Design review of a minibinder against the transcriptional regulator MntR

Target, MntR from Planctomycetota (possibly a single domain): METWKEFDQNVVTHSAAHHLMAIDDLIQKLGYARVSDVARQLNITRGSVSISLQPLKKAGLVVQDENRHIRLSGDGQALVDAIKTKRVLMQRFFDEILGVGAEQAEIDACKLEHLLSNATAQRLLSFLRFFDSDQVAARRTLDAWRQFDPTCDHQTQRCPSCESGVCLAQNVSESH

Starting binder, 72 residues: PSAEELFEALMQEFLEAVEGEEDDDGYDEAMEEFIKAFYEMIEENGVDPETAAELEERMQVFLDAAEAEFDQ

Backbone model:
């Protein structure tokens, strides 16, 4: 099954990630999760939830017991935990390195958490650990980055970073 | 029978199973058995992926309509 191989590589569909995260949240809050609870939380029909659960059951990520309670398998829980970890890594990068601000960093990290590959997440973790170290180079780099003027003179020549003709850097220095 | 005919038979079985059903748990059980039977039919009959996707979409529309009627 090609979908299972994608889960094994930690690349999940948007729908699968949302269902798994909802199940985990409901179990944490209520002690159990039923199809109707998931449907209510995701604001979709019970039929839609049951259809979406079939590939998750086939992939061994969820099970439903004789009381019709949904549970995450060990693999399902591991996948949810990995998504949450990627959220934290991205949130830290956006807030602590890029300076986006905590609220926006959380919003953006939540949007991206299930899309990031394991390989990229590992590199992001390594990058963050470099800046978590007490190395002088890490501190100096972060200080230099925060003082850097990102203004792009898009009008006179093609920007090597953007290449598209739309320059996002023009609004970075605002104090309207 | 074609995949289409098998699917239509499953829909009819579901409609008969929920006829007069007033209990949410009874309805949901019938619905889950219908969905399970659908995927078993797809696998057992080697339905090609394109046809399976089309039937799955029809099942979604059918179940949304049935659920709306049951919930009123």
């Amino acid at each position: 099954m090609e979908t299972w191989k994608e889960f094994d590589q930690n690349v999940v569909t948007h729908s699968a990630a949302h269902h798994l995260m909802a199940i985990d949240d409901l179990i944490q809050k209520l002690g159990y999760a039923r199809v109707s609870d998931v449907a209510r939380q995701l604001n979709i029909t019970r039929g839609s939830v049951s259809i979406s659960l079939q590939p998750l059951k086939k992939a061994g990520l969820v099970v439903q017991d004789e009381n019709r309670h949904i549970r995450l398998s060990g693999d399902g829980q591991a996948l949810v935990d990995a998504i949450k970890t990627k959220r934290v890594l991205m949130q830290r990068f956006f807030d602590e390195i890029l300076g986006v601000g905590a609220e926006q960093a959380e919003i953006d990290a939540c949007k991206l958490e299930h899309l990031l590959s394991n390989a990229t997440a590992q590199r992001l973790l390594s990058f963050l650990r470099f800046f978590d170290s007490d190395q002088v180079a890490a501190r100096r780099t972060l200080d230099a980055w925060r003082q850097f003027d990102p203004t792009c003179d898009h009008q006179t020549q093609r920007c090597p970073s953007c290449e598209s003709g739309v320059c996002l850097a023009q609004n970075v220095s605002e104090s309207h | 029978p074609s995949a289409e005919e098998l699917f239509e038979a499953l829909m009819q079985e579901f409609l008969e199973a929920v006829e007069g059903e007033e209990d949410d748990d009874g309805y949901d059980e019938a619905m889950e058995e219908f969905i399970k039977a659908f995927y078993e039919m797809i696998e057992e009959n080697g339905v090609d992926p394109e046809t399976a996707a089309e039937l799955e979409e029809r099942m979604q529309v059918f179940l949304d309509a049935a659920e709306a009627e049951f919930d009123q």

The site centred on a helical stretch of the target running from Arg46 to Lys58. It offered a charged side chain at Arg46, the small residues Gly47, Ser48 and Ser50, and a hydrophobic patch at Ile51, with Thr45, Arg34 and Arg68 nearby. The binder met this surface with its second and third helices. All structures and outcomes described here came from computation, and none was measured in an experiment.

The first mutant, with M31L and E43L, was predicted to bind worse than the starting design. On the binder's second helix, Leu31 lay against target Arg46 and Gly47 as methionine had, while Leu43 gave up a marginal contact with target Lys58. Binder Asp25 lost its salt bridge to target Arg34, although Asp24 gained one to target Arg46. Neither substitution could be blamed individually.

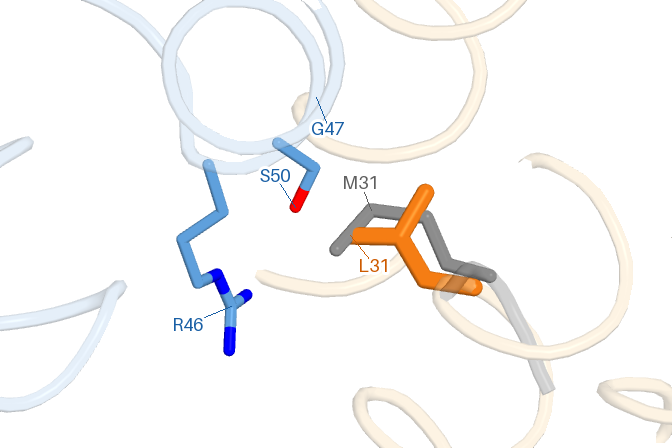
M31L beside target Arg46, Gly47 and Ser50, with the old side chain gray, the new one orange and the target's residues blue. Only one of the repeated predictions is pictured each time, with dashes for its possible hydrogen bonds; some don't hold up in repeat predictions, and the text doesn't count them.

For E29D with I35Y, the computed consequence was a large loss of binding. Binder Glu29 had only grazed target Arg68, whereas Ile35 had nestled against target Ser50, Ile51 and Gln54. The mutant could not be placed reliably on the target. A bulky ring at position 35 may have crowded the target helix, though that substitution was not isolated.

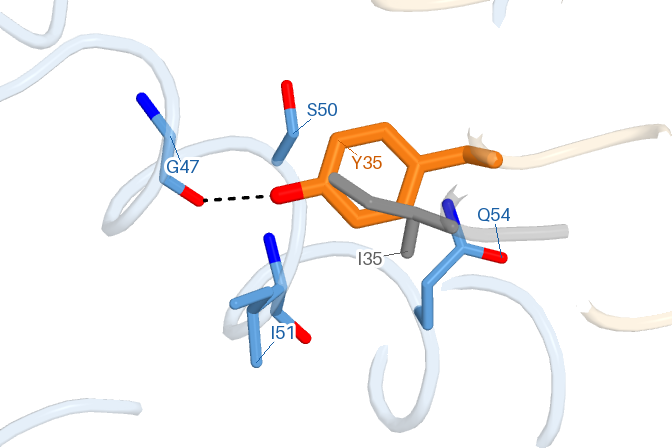
I35Y with target Gly47, Ser50, Ile51 and Gln54.

Y39F with L63D appeared to compromise predicted binding severely. Binder Tyr39 had rested on target Gln54, and Leu63, on the third helix, had lightly touched target Ile51. No dependable complex emerged, so the new contacts were unknown. One plausible cause was the cost of putting a charged aspartate beside a hydrophobic patch.

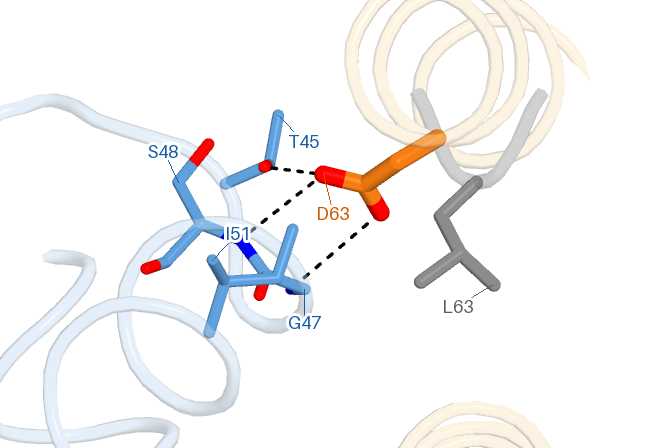
L63D with target Thr45, Gly47, Ser48 and Ile51.

Given E56K, the binder was expected to bind better, and this mutant became the best design so far. The glutamate on the third helix had scarcely reached target Ile51, but lysine packed against it. Binder Tyr39 also gained a hydrogen bond to the backbone of target Ile51 and contact with Pro55, while binder Lys36 met target Gln54. Either lysine's long hydrocarbon stem or the removal of a negative charge could have helped.

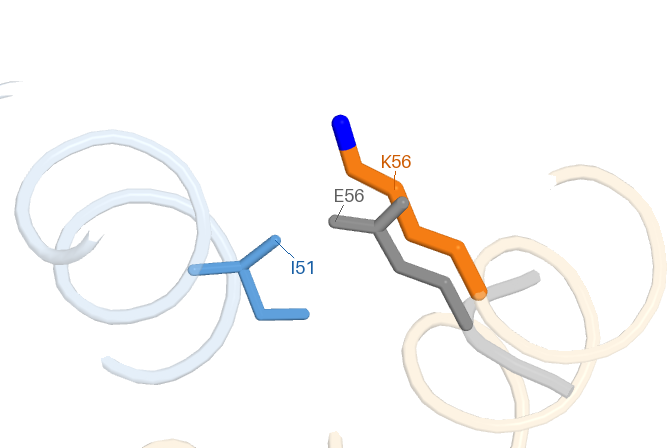
E56K beside target Ile51.

E67Y, made with Lys56 in place, brought a large loss in predicted binding. Binder Glu67, on the third helix, had packed against target Thr45 and Arg46, formed a salt bridge with Arg46, and hydrogen-bonded to the backbone of Arg46 and Gly47. Tyrosine merely lay against those last two residues, and binder Asp28 and Met31 lost their hold on the arginine. The ring probably disrupted a polar cluster that suited a slimmer side chain.

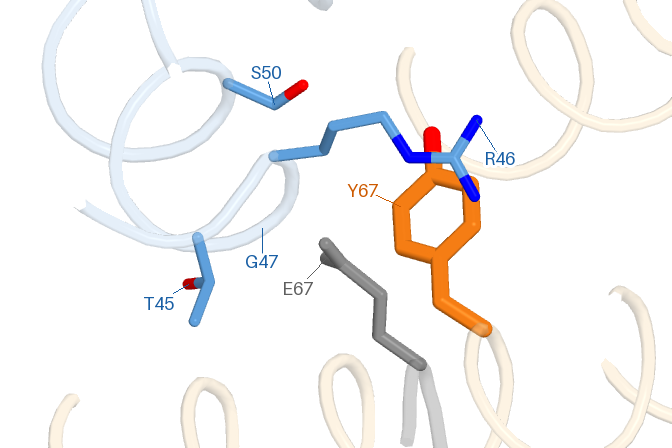
E67Y with target Thr45, Arg46, Gly47 and Ser50.

In the calculations, I35Y with E67H appeared to weaken binding greatly relative to the best design so far. The pair replaced both the isoleucine lying against the target helix and the glutamate holding target Arg46, and no trustworthy bound arrangement was found. This fitted the earlier difficulty with rings at these positions, without separating their effects.

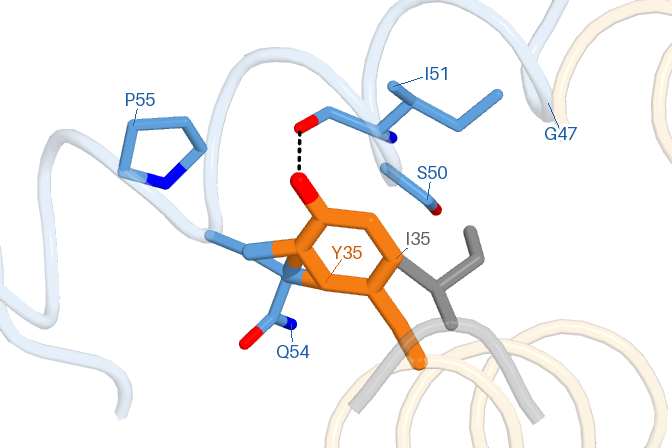
I35Y with target Gly47, Ser50, Ile51, Gln54 and Pro55.

With K56L and E67Q, the binder was predicted to bind about as well as the best design so far, which was retained. Leu56 only brushed target Ile51. Gln67 still touched target Arg46 but lacked the glutamate's salt bridge and backbone hydrogen bonds, and binder Asp71 lost its bridge to that arginine too. These losses did not explain the level result. Unless the substitutions offset each other, the charge at position 67 was dispensable, and avoiding an acid at 56 mattered more than having lysine there.

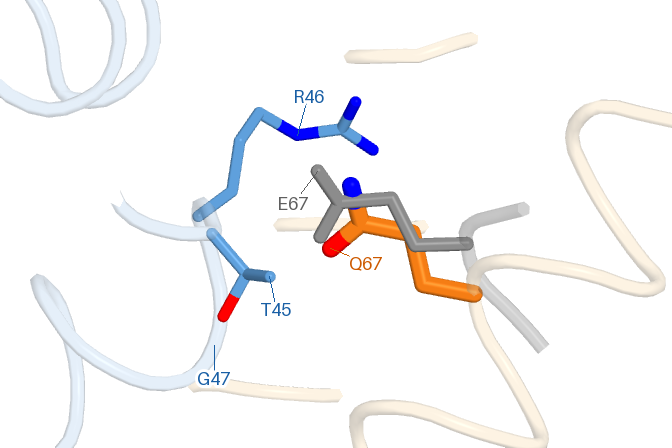
E67Q with target Thr45, Arg46 and Gly47.

The modelled effect of E32Y with K56D on complex formation was a large loss. Binder Glu32, on the second helix, had formed a salt bridge with target Arg68, and Lys56 had leaned on target Ile51. The mutant's placement was too uncertain to describe. Removing the bridge, adding a ring or returning an acid to position 56 could each have contributed.

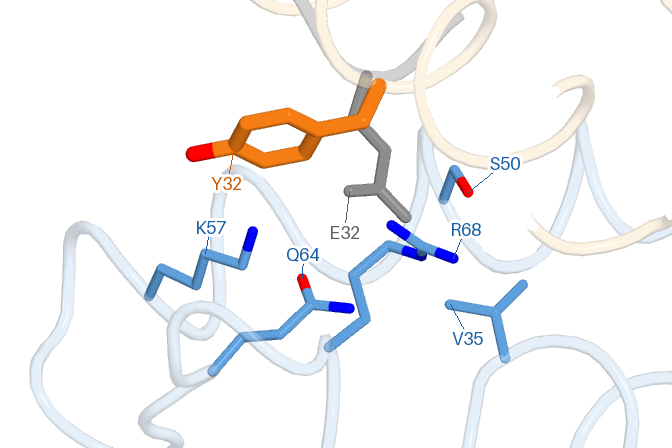
E32Y with target Val35, Ser50, Lys57, Gln64 and Arg68.

Y39F alone appeared neutral for predicted binding and was not adopted. Phenylalanine stayed against target Gln54 but, lacking a hydroxyl, made no hydrogen bond to the backbone of target Ile51. Its contact with target Pro55 also went, as did that between binder Lys36 and target Gln54. The hydroxyl thus seemed to add little, which pointed to L63D as the likelier cause of the earlier loss, although that mutant still had Glu56.

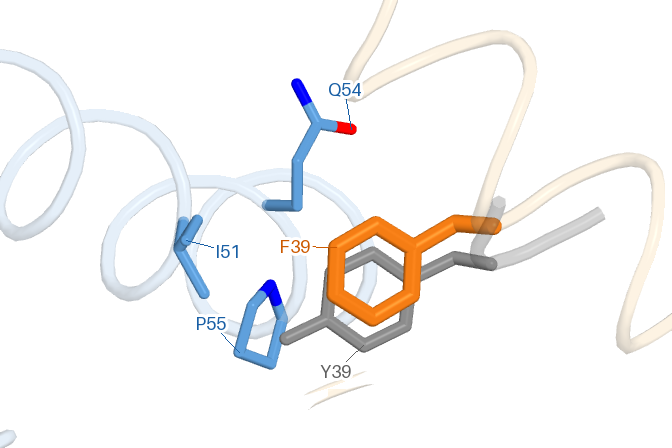
Y39F with target Ile51, Gln54 and Pro55.

Given I35V and Y39F together, the binder was predicted to bind better, and both substitutions joined E56K in the best design so far. Binder Val35 kept the isoleucine's contacts with target Ser50, Ile51 and Gln54, and Phe39 lay against Ile51 as well as Gln54. Binder Met31 reached target Ser50, while Glu32 gained contact with the target's Val35 and a hydrogen bond to its Gln64. Since Y39F alone had been neutral, the gain was attributable to valine, at least alongside Phe39. Being one carbon smaller, it may have let the second helix settle closer.

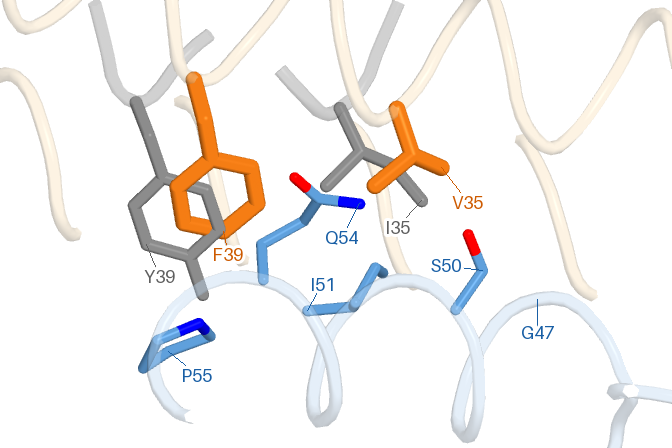
I35V and Y39F with target Gly47, Ser50, Ile51, Gln54 and Pro55.

D28N with Q60L made no clear difference to computed binding, and neither was kept. On the second helix, Asn28 replaced a salt bridge to target Arg46 with a hydrogen bond. On the third, Leu60 lost the glutamine's hydrogen bond to target Ser48 but still packed against Ser48 and Ile51. Filling that space perhaps mattered more than the polar bond.

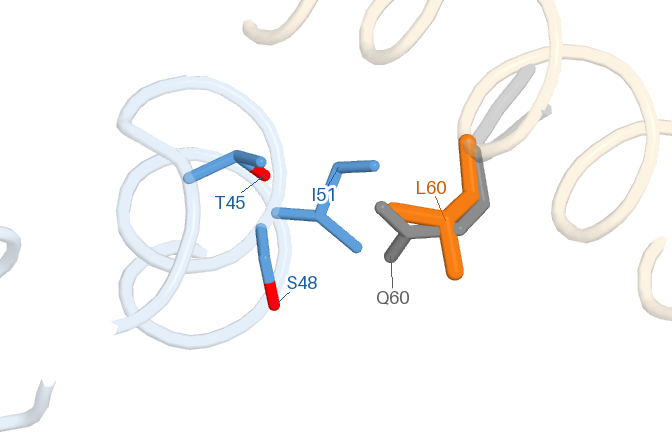
Q60L with target Thr45, Ser48 and Ile51.

In the model, D64N appeared to leave binding unchanged, and the best design so far stood. Both aspartate and asparagine at this third-helix position hydrogen-bonded to target Thr45. A threonine hydroxyl can pair with an amide or a carboxylate, which probably made the charge unnecessary.

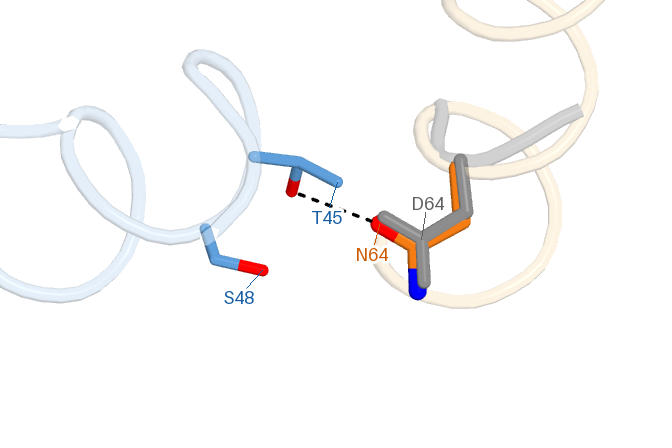
D64N with target Thr45 and Ser48.

With D28N alone, the binder was expected to bind much as before, so Asp28 stayed. The asparagine again traded packing and a salt bridge with target Arg46 for a hydrogen bond, and binder Tyr27 came into contact with the arginine. With binder Glu67 and Asp71 nearby, that arginine may already have had enough acidic partners.

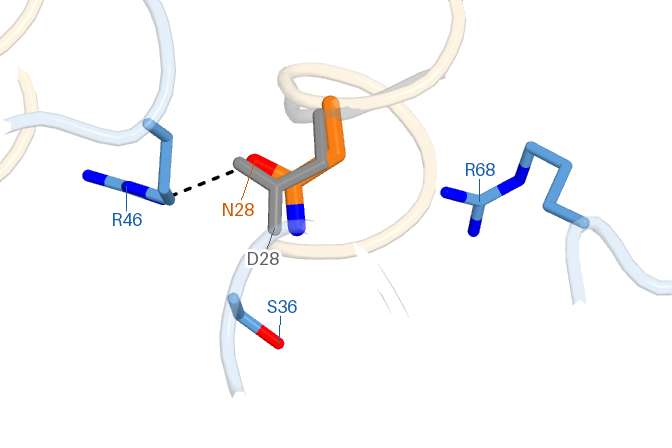
D28N with target Ser36, Arg46 and Arg68.

The predicted consequence of V35D was a loss of binding relative to the best design so far. Binder Asp35 kept the valine's contacts with target Ser50, Ile51 and Gln54 and even added a hydrogen bond to Ser50. That bond probably failed to repay the cost of stripping water from a carboxylate next to the isoleucine.

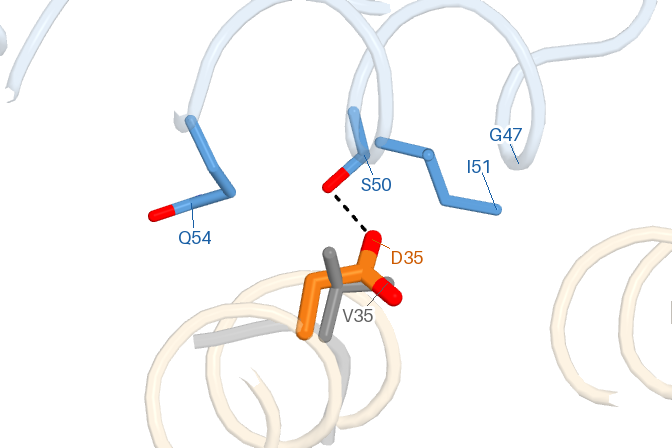
V35D with target Gly47, Ser50, Ile51 and Gln54.

E19A with D24E appeared neutral in the binding predictions and was not carried forward. Binder position 19, in a loop, made no lasting contact with the target in either form. On the second helix, the longer Glu24 reached target Arg46 and formed a salt bridge that aspartate had not, while binder Leu63 lost contact with target Gly47. Another acid around this arginine seemed to offer little.

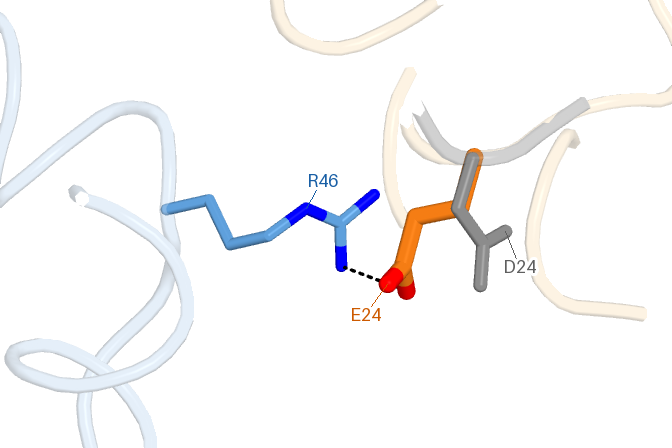
D24E beside target Arg46.

The best design overall carried I35V, Y39F and E56K. It was predicted to bind far better than the starting design, and its interface was modelled with confidence.

Final binder: PSAEELFEALMQEFLEAVEGEEDDDGYDEAMEEFVKAFFEMIEENGVDPETAAELKERMQVFLDAAEAEFDQ

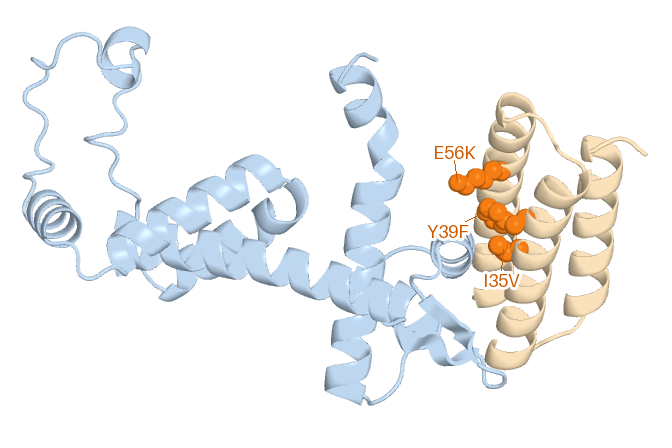
The whole final complex, with the target pale blue, the binder pale orange and the side chains changed by I35V, Y39F and E56K as orange spheres.

Taken together, the predictions favored a binder that covered target Ile51 with closely fitting, largely nonpolar surface from positions 35, 39, 56, 59, 60 and 63, with Met31 over target Gly47. Position 35 did best with a small hydrophobic side chain, valine, and the aromatic ring at 39 needed no hydroxyl. Lysine was preferred to glutamate at 56, and leucine was tolerated at 56 and at 60 in paired substitutions.

Around that core, the favored design held target Arg46 with Asp28, Glu67 and Asp71, target Arg68 with Asp25 and Glu32, and target Thr45 with Asp64. Amides served about as well at 28 and 64, and at 67 alongside Leu56, while an extra salt bridge from position 24 brought no evident gain. The predictions argued most directly against tyrosine at 67 and aspartate at 35. On the weaker evidence of paired substitutions, they also discouraged tyrosine at 32 or 35, histidine at 67, aspartate at 56 or 63, and leucines at 31 and 43 together.